# Fitting a nanobody to the KH-like domain of Der

How can a binder grip nonpolar side chains that lie among charges of both signs? The KH-like domain of the GTPase Der from Nautilia profundicola poses this problem, with a helix that mixes isoleucines, glutamates and basic residues beside a strand bearing aromatic rings.

Target sequence: KRIPTATLNKWIEEATIRHHLPTDIGGKEVKIFYATQYKTKPPTIALIMNRNKLHFSYRRYLVNFLRKKEDFEGTPIIFVARKKG

Starting nanobody: EVQLVESGGGLVQAGGSLRLFCAASGFTSNDGLFAWLRQAPGKRREWVATITYGGKAKYADSVKDRFTISRDNAKNTVSLQMNSLKPEDTAIYFCARTAIEYRGGVLELNIYWGQGTQVTVSS

The target's helical face includes K10, E13, E14, I17 and R18, and its strand carries F33 and Y34. Both chains are numbered sequentially, without an antibody scheme. All structures and binding changes here come from a computer model, and none was measured. Each step makes substitutions in the parent, the best nanobody so far.

## Step 1: L33V

The binder's L33, in CDR1, rests against target E13 and E14. What does a shorter valine do?

Prediction: Computed binding goes down, and the parent stays. The model finds no reliable pose, though reduced reach toward the helix may matter in this background.

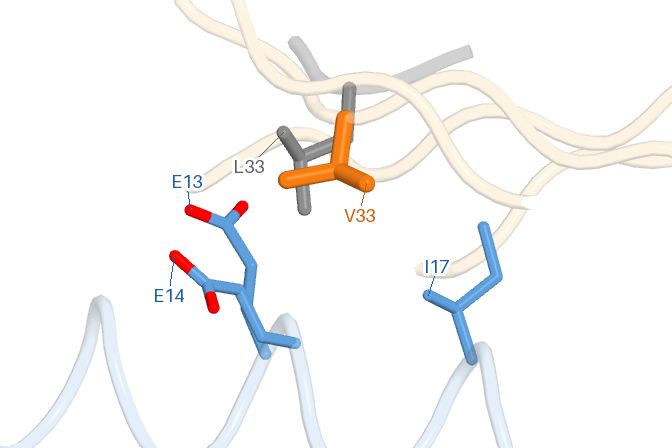
L33V beside target E13, E14 and I17, with the old side chain gray, the new one orange and target residues blue. Each close-up shows one of several predicted models, with close polar atoms joined by dashes; the text counts only contacts that most of the models share.

## Step 2: I111M

In CDR3, I111 packs against target T16 and I17. Can methionine take its place?

Prediction: The variant is less likely to bind, by the model, and is dropped. Its placement is uncertain; a flexible chain may fit less snugly than branched isoleucine.

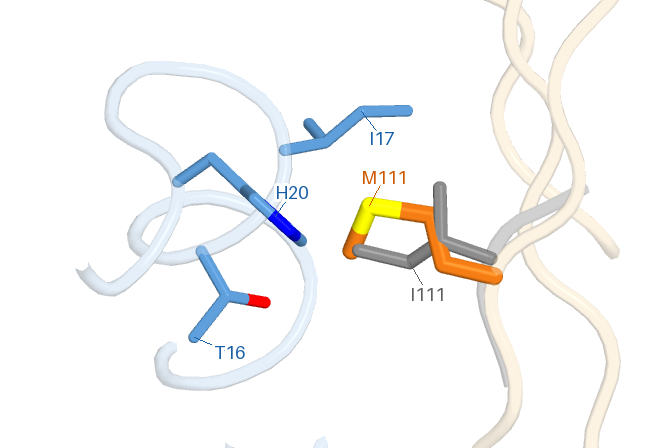
I111M with target T16, I17 and H20.

## Step 3: L33I, N110S

Binder L33 touches target E13 and E14, while N110 in CDR3 hydrogen-bonds to target K31. How do isoleucine and serine compare?

Prediction: The pair is predicted to be neutral, so the parent stays. I33 adds contact with target I17, while S110 only grazes K31. A gain and a loss may cancel.

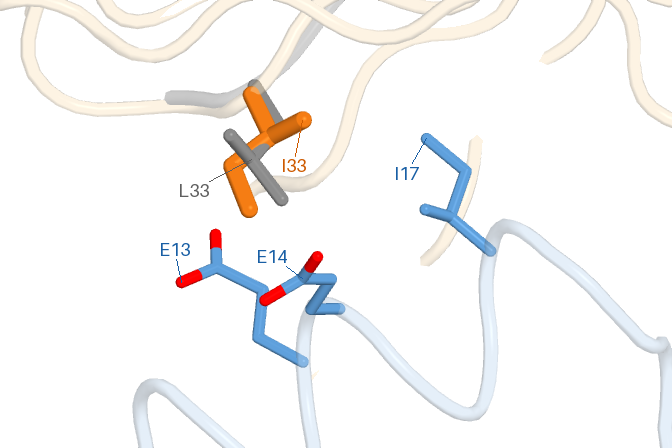
L33I with target E13, E14 and I17.

## Step 4: G32Y, R97I, L109D, N110F

G32 (CDR1) and R97 (CDR3) brush target E13 and I17, respectively. L109 (CDR3) contacts target I12 and E13 and pairs backbones with F33, and N110 bonds to target K31. What if all four change?

Prediction: Modelled affinity falls sharply, and the set is discarded. No dependable pose emerges. Aspartate near target E13 could be repelled, but its effect is not isolated.

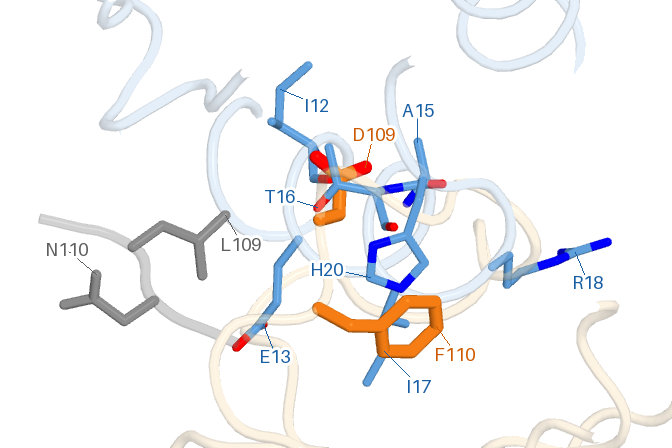
L109D and N110F overlaid on the parent's pose, with target residues including I12, E13 and T16.

## Step 5: I100M

I100, in CDR3, makes only glancing contact with target E13. Does an unbranched methionine matter here?

Prediction: Computed binding goes up, and this variant becomes the parent. M100 merely brushes target F33, so the contacts do not explain the gain.

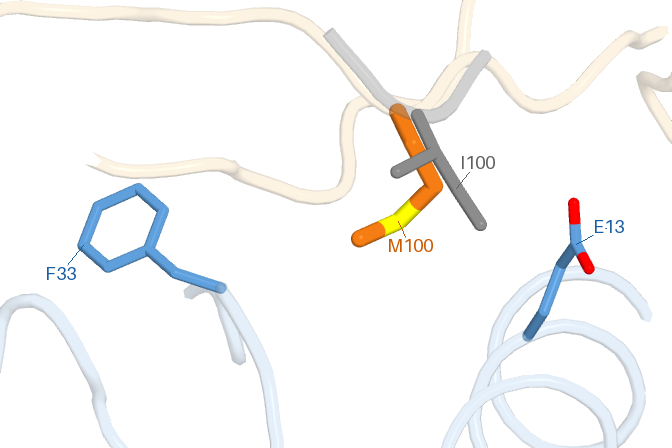
I100M with target E13 and F33.

## Step 6: T98I, I111V

T98, in CDR3, hydrogen-bonds to target E13 and lies against E13 and I17. Binder I111 covers target T16 and I17. What follows from replacing the hydroxyl and trimming the isoleucine?

Prediction: The pair is predicted to be strongly deleterious and is dropped. The model cannot place it with confidence. Losing the hydrogen bond, some nonpolar packing or both could be responsible.

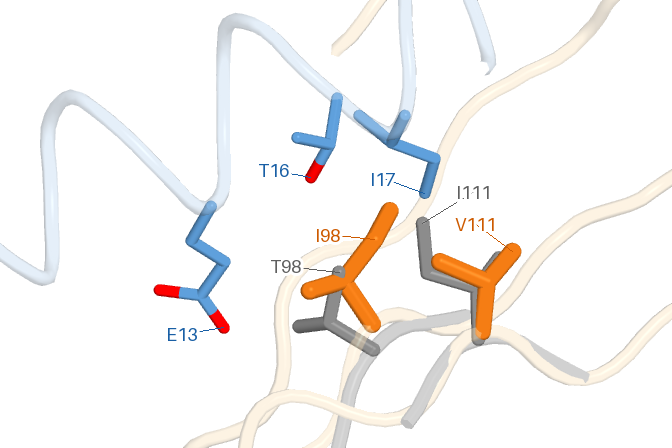
T98I and I111V overlaid on the parent's pose, with target E13, T16 and I17.

## Step 7: N30R, V106G, L107P, E108R

N30 (CDR1) has no lasting target contact. In CDR3, V106 meets target Y34 and K84, L107 skims F33 and Y34, and E108 contacts F33 and forms a salt bridge with K84. How does this remodelling fare?

Prediction: Modelled affinity rises, and all four substitutions are carried forward. P107 rests on target Y34 and R108 on F33, while R30 and G106 have no steady partner. Proline may stiffen the loop against the aromatic ring, though no single substitution can be credited.

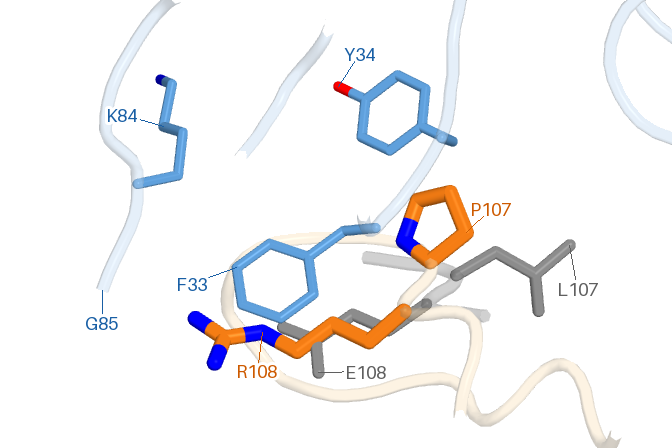
E108R and L107P with target F33, Y34 and K84.

## Step 8: M100Y, R108T

Binder M100 grazes target F33, and R108 packs against it. What do two hydroxyl-bearing side chains change?

Prediction: Computed binding holds level, and the parent stays. Y100 hydrogen-bonds to the backbone of target N9, and T108 bonds to target K84 while still touching F33. These bonds may only replace ones made with water.

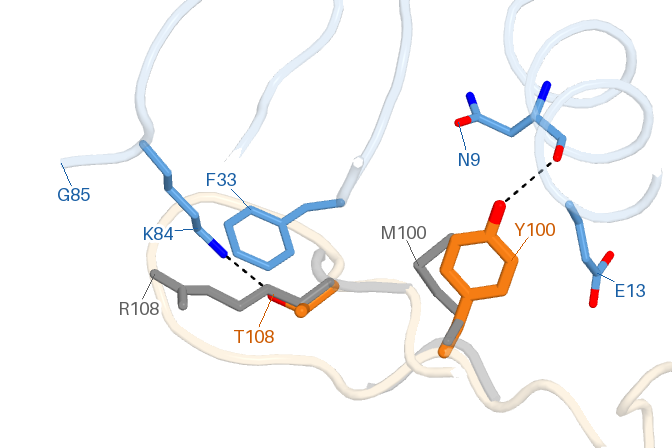
R108T and M100Y with target N9, F33 and K84.

## Step 9: P107R, R108G

Binder P107 and R108 sit on target Y34 and F33, respectively. What happens with arginine and glycine instead?

Prediction: By the model, binding is less likely, and neither is kept. The R107 backbone bonds to target K84, but G108 scarcely reaches F33 or K84. Reduced packing on the rings is a plausible cause.

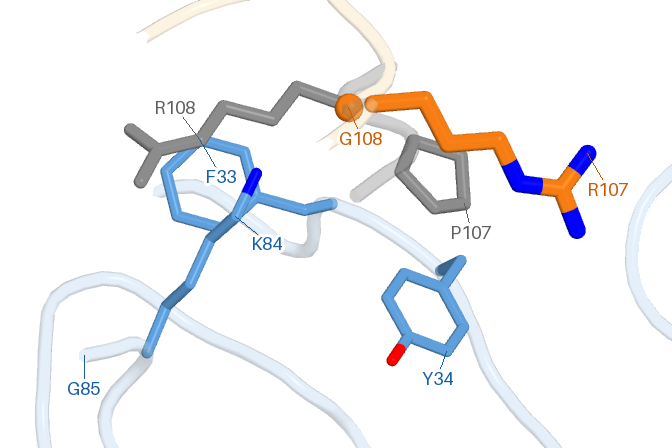
P107R and R108G with target F33, Y34 and K84.

## Step 10: L33Y, K58Q, L109Y, I111T

Binder L33, L109 and I111 together cover target E13, E14, T16, I17 and F33. K58, in CDR2, pairs with target E14 but lies near positive K69. How do two tyrosines and two smaller polar residues suit these sites?

Prediction: Computed binding drops steeply, so the parent stays. With no trustworthy pose, crowding by the rings and lost nonpolar contact at 111 remain conjectures.

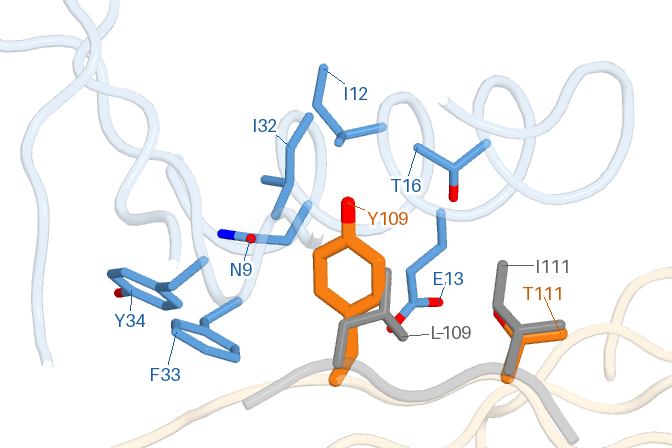
L109Y and I111T with target residues including E13, T16 and F33.

## Step 11: R108E

Binder R108 leans on target F33. Does going back to glutamate make a difference?

Prediction: The substitution is predicted to be neutral, and R108 remains. E108 touches target F33 and regains the salt bridge with K84. Charge here seems to matter little, suggesting that the gain in step 7 came from among the other substitutions.

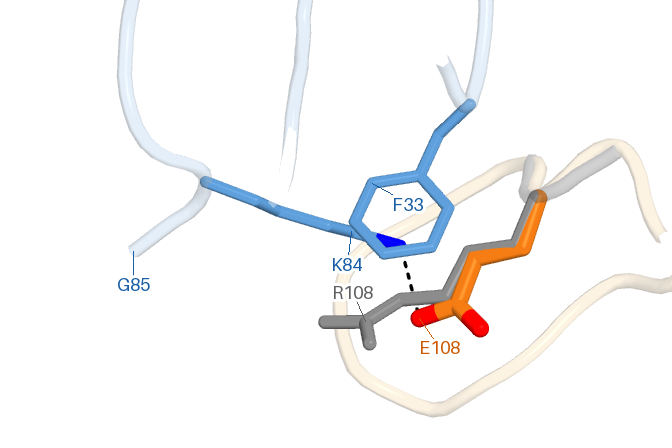
R108E with target F33, K84 and G85.

## Step 12: D31E, T50G, L109V, N110Y

D31 (CDR1) forms a salt bridge with target K10, and T50 (CDR2) skims target I17 and R18. Binder L109 and N110 hold target E13, F33 and K31. What does resizing all four do?

Prediction: The variant is much less likely to bind, by the model, and is set aside. It has no settled pose. Disturbing the segment that pairs with the target strand is one possible reason.

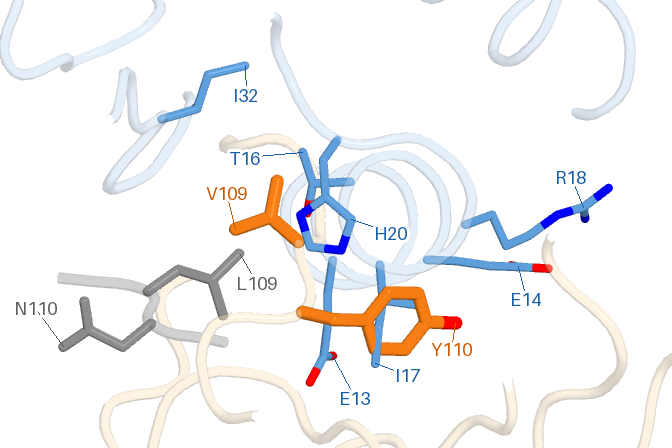
L109V and N110Y overlaid on the parent's pose, with target residues including E13, T16 and I32.

## Step 13: R97M, L109M

Binder R97 lightly touches target I17, while L109 fits against target E13 and F33. How does methionine serve at both positions?

Prediction: Modelled affinity falls, and the parent stays. M97 still grazes I17. M109 keeps the backbone bond to F33 and adds target N9 and I12. Elsewhere, binder D31 and M100 gain contacts with target K10 and N9, while binder L33 loses E13. The broader contact does not explain the decline.

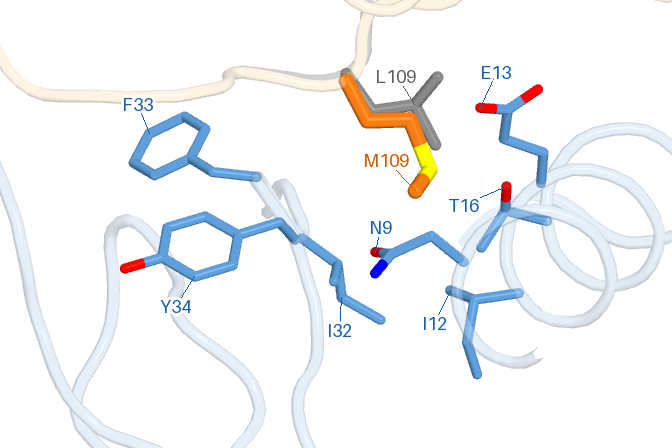
L109M with target residues including N9, I12, E13 and F33.

## Step 14: D31E, A35F, L109V, N110T

A35, in CDR1, sits against target I17. Binder D31 pairs with target K10, L109 with F33 and N110 with K31. What comes of an aromatic ring at 35 alongside three subtler changes?

Prediction: The set is predicted to be highly deleterious and is not kept. No clear pose results. Phenylalanine may crowd target I17, although D31E and L109V also appeared in step 12.

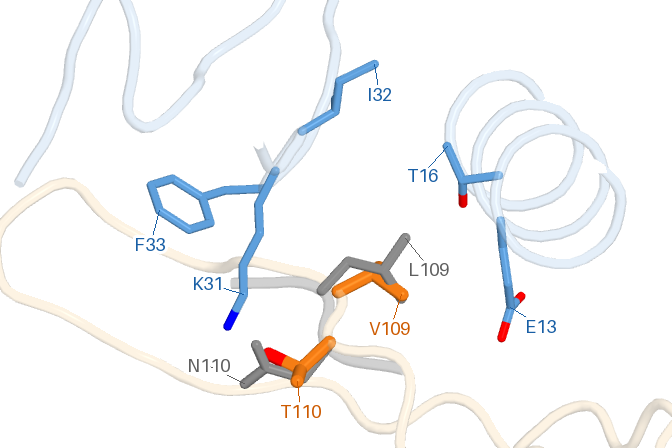
L109V and N110T overlaid on the parent's pose, with target E13, K31 and F33.

## Step 15: L33Y, T98D, L109I, N110G

Binder L33, T98 and L109 all touch target E13, and N110 bonds to target K31. How does this cluster respond to new shapes and an added acid?

Prediction: Computed binding goes far down, leaving the parent in place. The pose is unresolved. Repulsion between D98 and target E13 is one candidate among several.

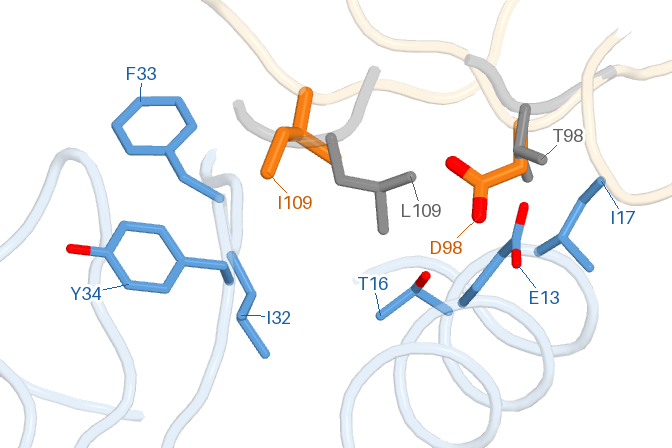
L109I and T98D overlaid on the parent's pose, with target E13, I17 and F33.

## Step 16: D31S, T98S, P107I, R108E

Binder D31 pairs with target K10, T98 engages E13 and I17, and P107 and R108 cover the target's Y34 and F33. What do two serines, an isoleucine and a glutamate bring?

Prediction: Modelled affinity is about unchanged, and the parent stays. S31 loses K10 and I107 barely reaches Y34, while E108 bridges to target K84. S98 keeps the E13 hydrogen bond, and binder L33 picks up I17. Preserving the hydroxyl may help the set to be tolerated.

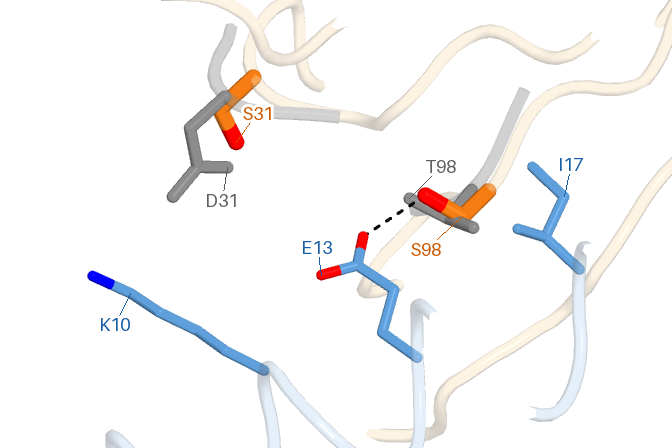
T98S and D31S with target K10, E13 and I17.

## Step 17: T98R

Binder T98 nestles against target E13 and I17, hydrogen-bonding to the glutamate. Would a positive arginine suit this spot?

Prediction: By the model, binding becomes far less likely, and T98 stays. No pose is convincing. Despite its complementary charge, arginine is probably too large for the space.

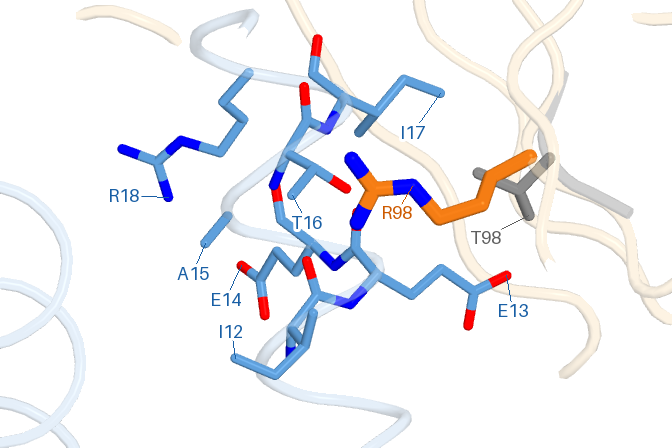
T98R overlaid on the parent's pose, with target residues including E13 and I17.

## Step 18: L33V, K58D

Binder L33 contacts target E13 and E14, while K58 bridges to E14 near the target's K69. What happens when valine accompanies a charge reversal?

Prediction: The pair is predicted to be beneficial and is kept. V33 retains contact with E14. D58 forms a salt bridge with target R18, though it lies near negative E14. Binder T52 now meets E14, the D31 backbone bonds to target K10, and binder K56 approaches like-charged K69. Since L33V alone lowered computed binding in an earlier parent, the new charge pairing plausibly helps, but K58D is never tried alone.

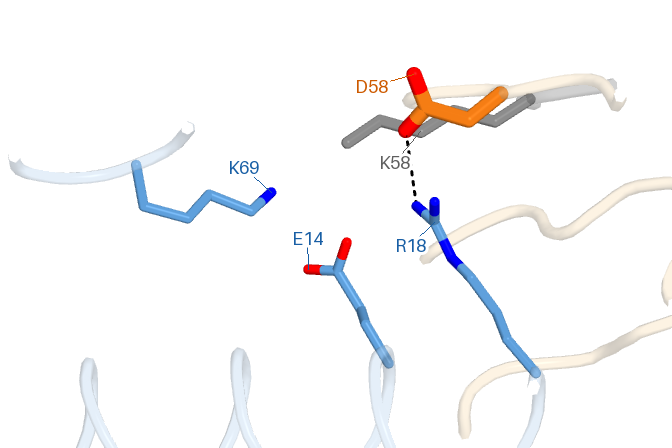
K58D with target E14, R18 and K69.

## What this target wants from a binder

The best design comes from step 18 and carries N30R, L33V, K58D, I100M, V106G, L107P and E108R. Its interface is confidently modelled, and it is predicted to be far more likely to bind than the start.

Final nanobody: EVQLVESGGGLVQAGGSLRLFCAASGFTSRDGVFAWLRQAPGKRREWVATITYGGKADYADSVKDRFTISRDNAKNTVSLQMNSLKPEDTAIYFCARTAMEYRGGGPRLNIYWGQGTQVTVSS

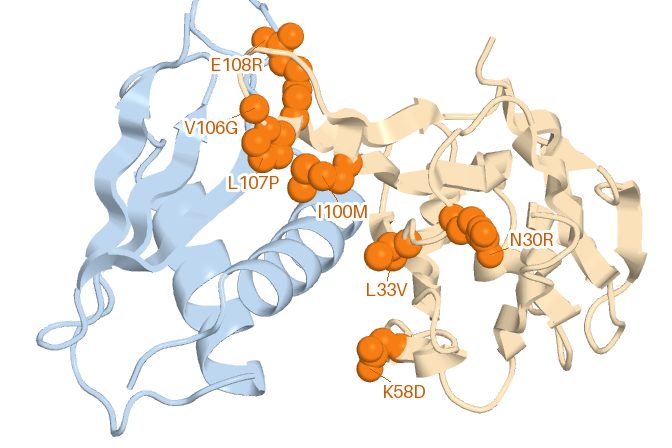
The final complex, with the target pale blue, the binder pale orange and side chains that differ from the start as orange spheres.

The predictions favor a close fit around target I17, supplied by binder A35, A96, T98 and I111. Position 98 suits a small hydroxyl-bearing residue that bonds to target E13, and 111 favors isoleucine. Along the target strand, they favor L109 with its backbone bond to F33, and side chains at 107 and 108 that lie on the aromatic rings, with either charge accepted at 108. In the best design, aspartate at 58 faces target R18, valine at 33 rests on E14, and methionine occupies 100.

The predictions argue against arginine at 98 and methionine at 111. They also discourage replacing L109, putting aromatic rings at binder positions 33, 35 or 110, and using glycine at 108, although that evidence comes only from combined substitutions.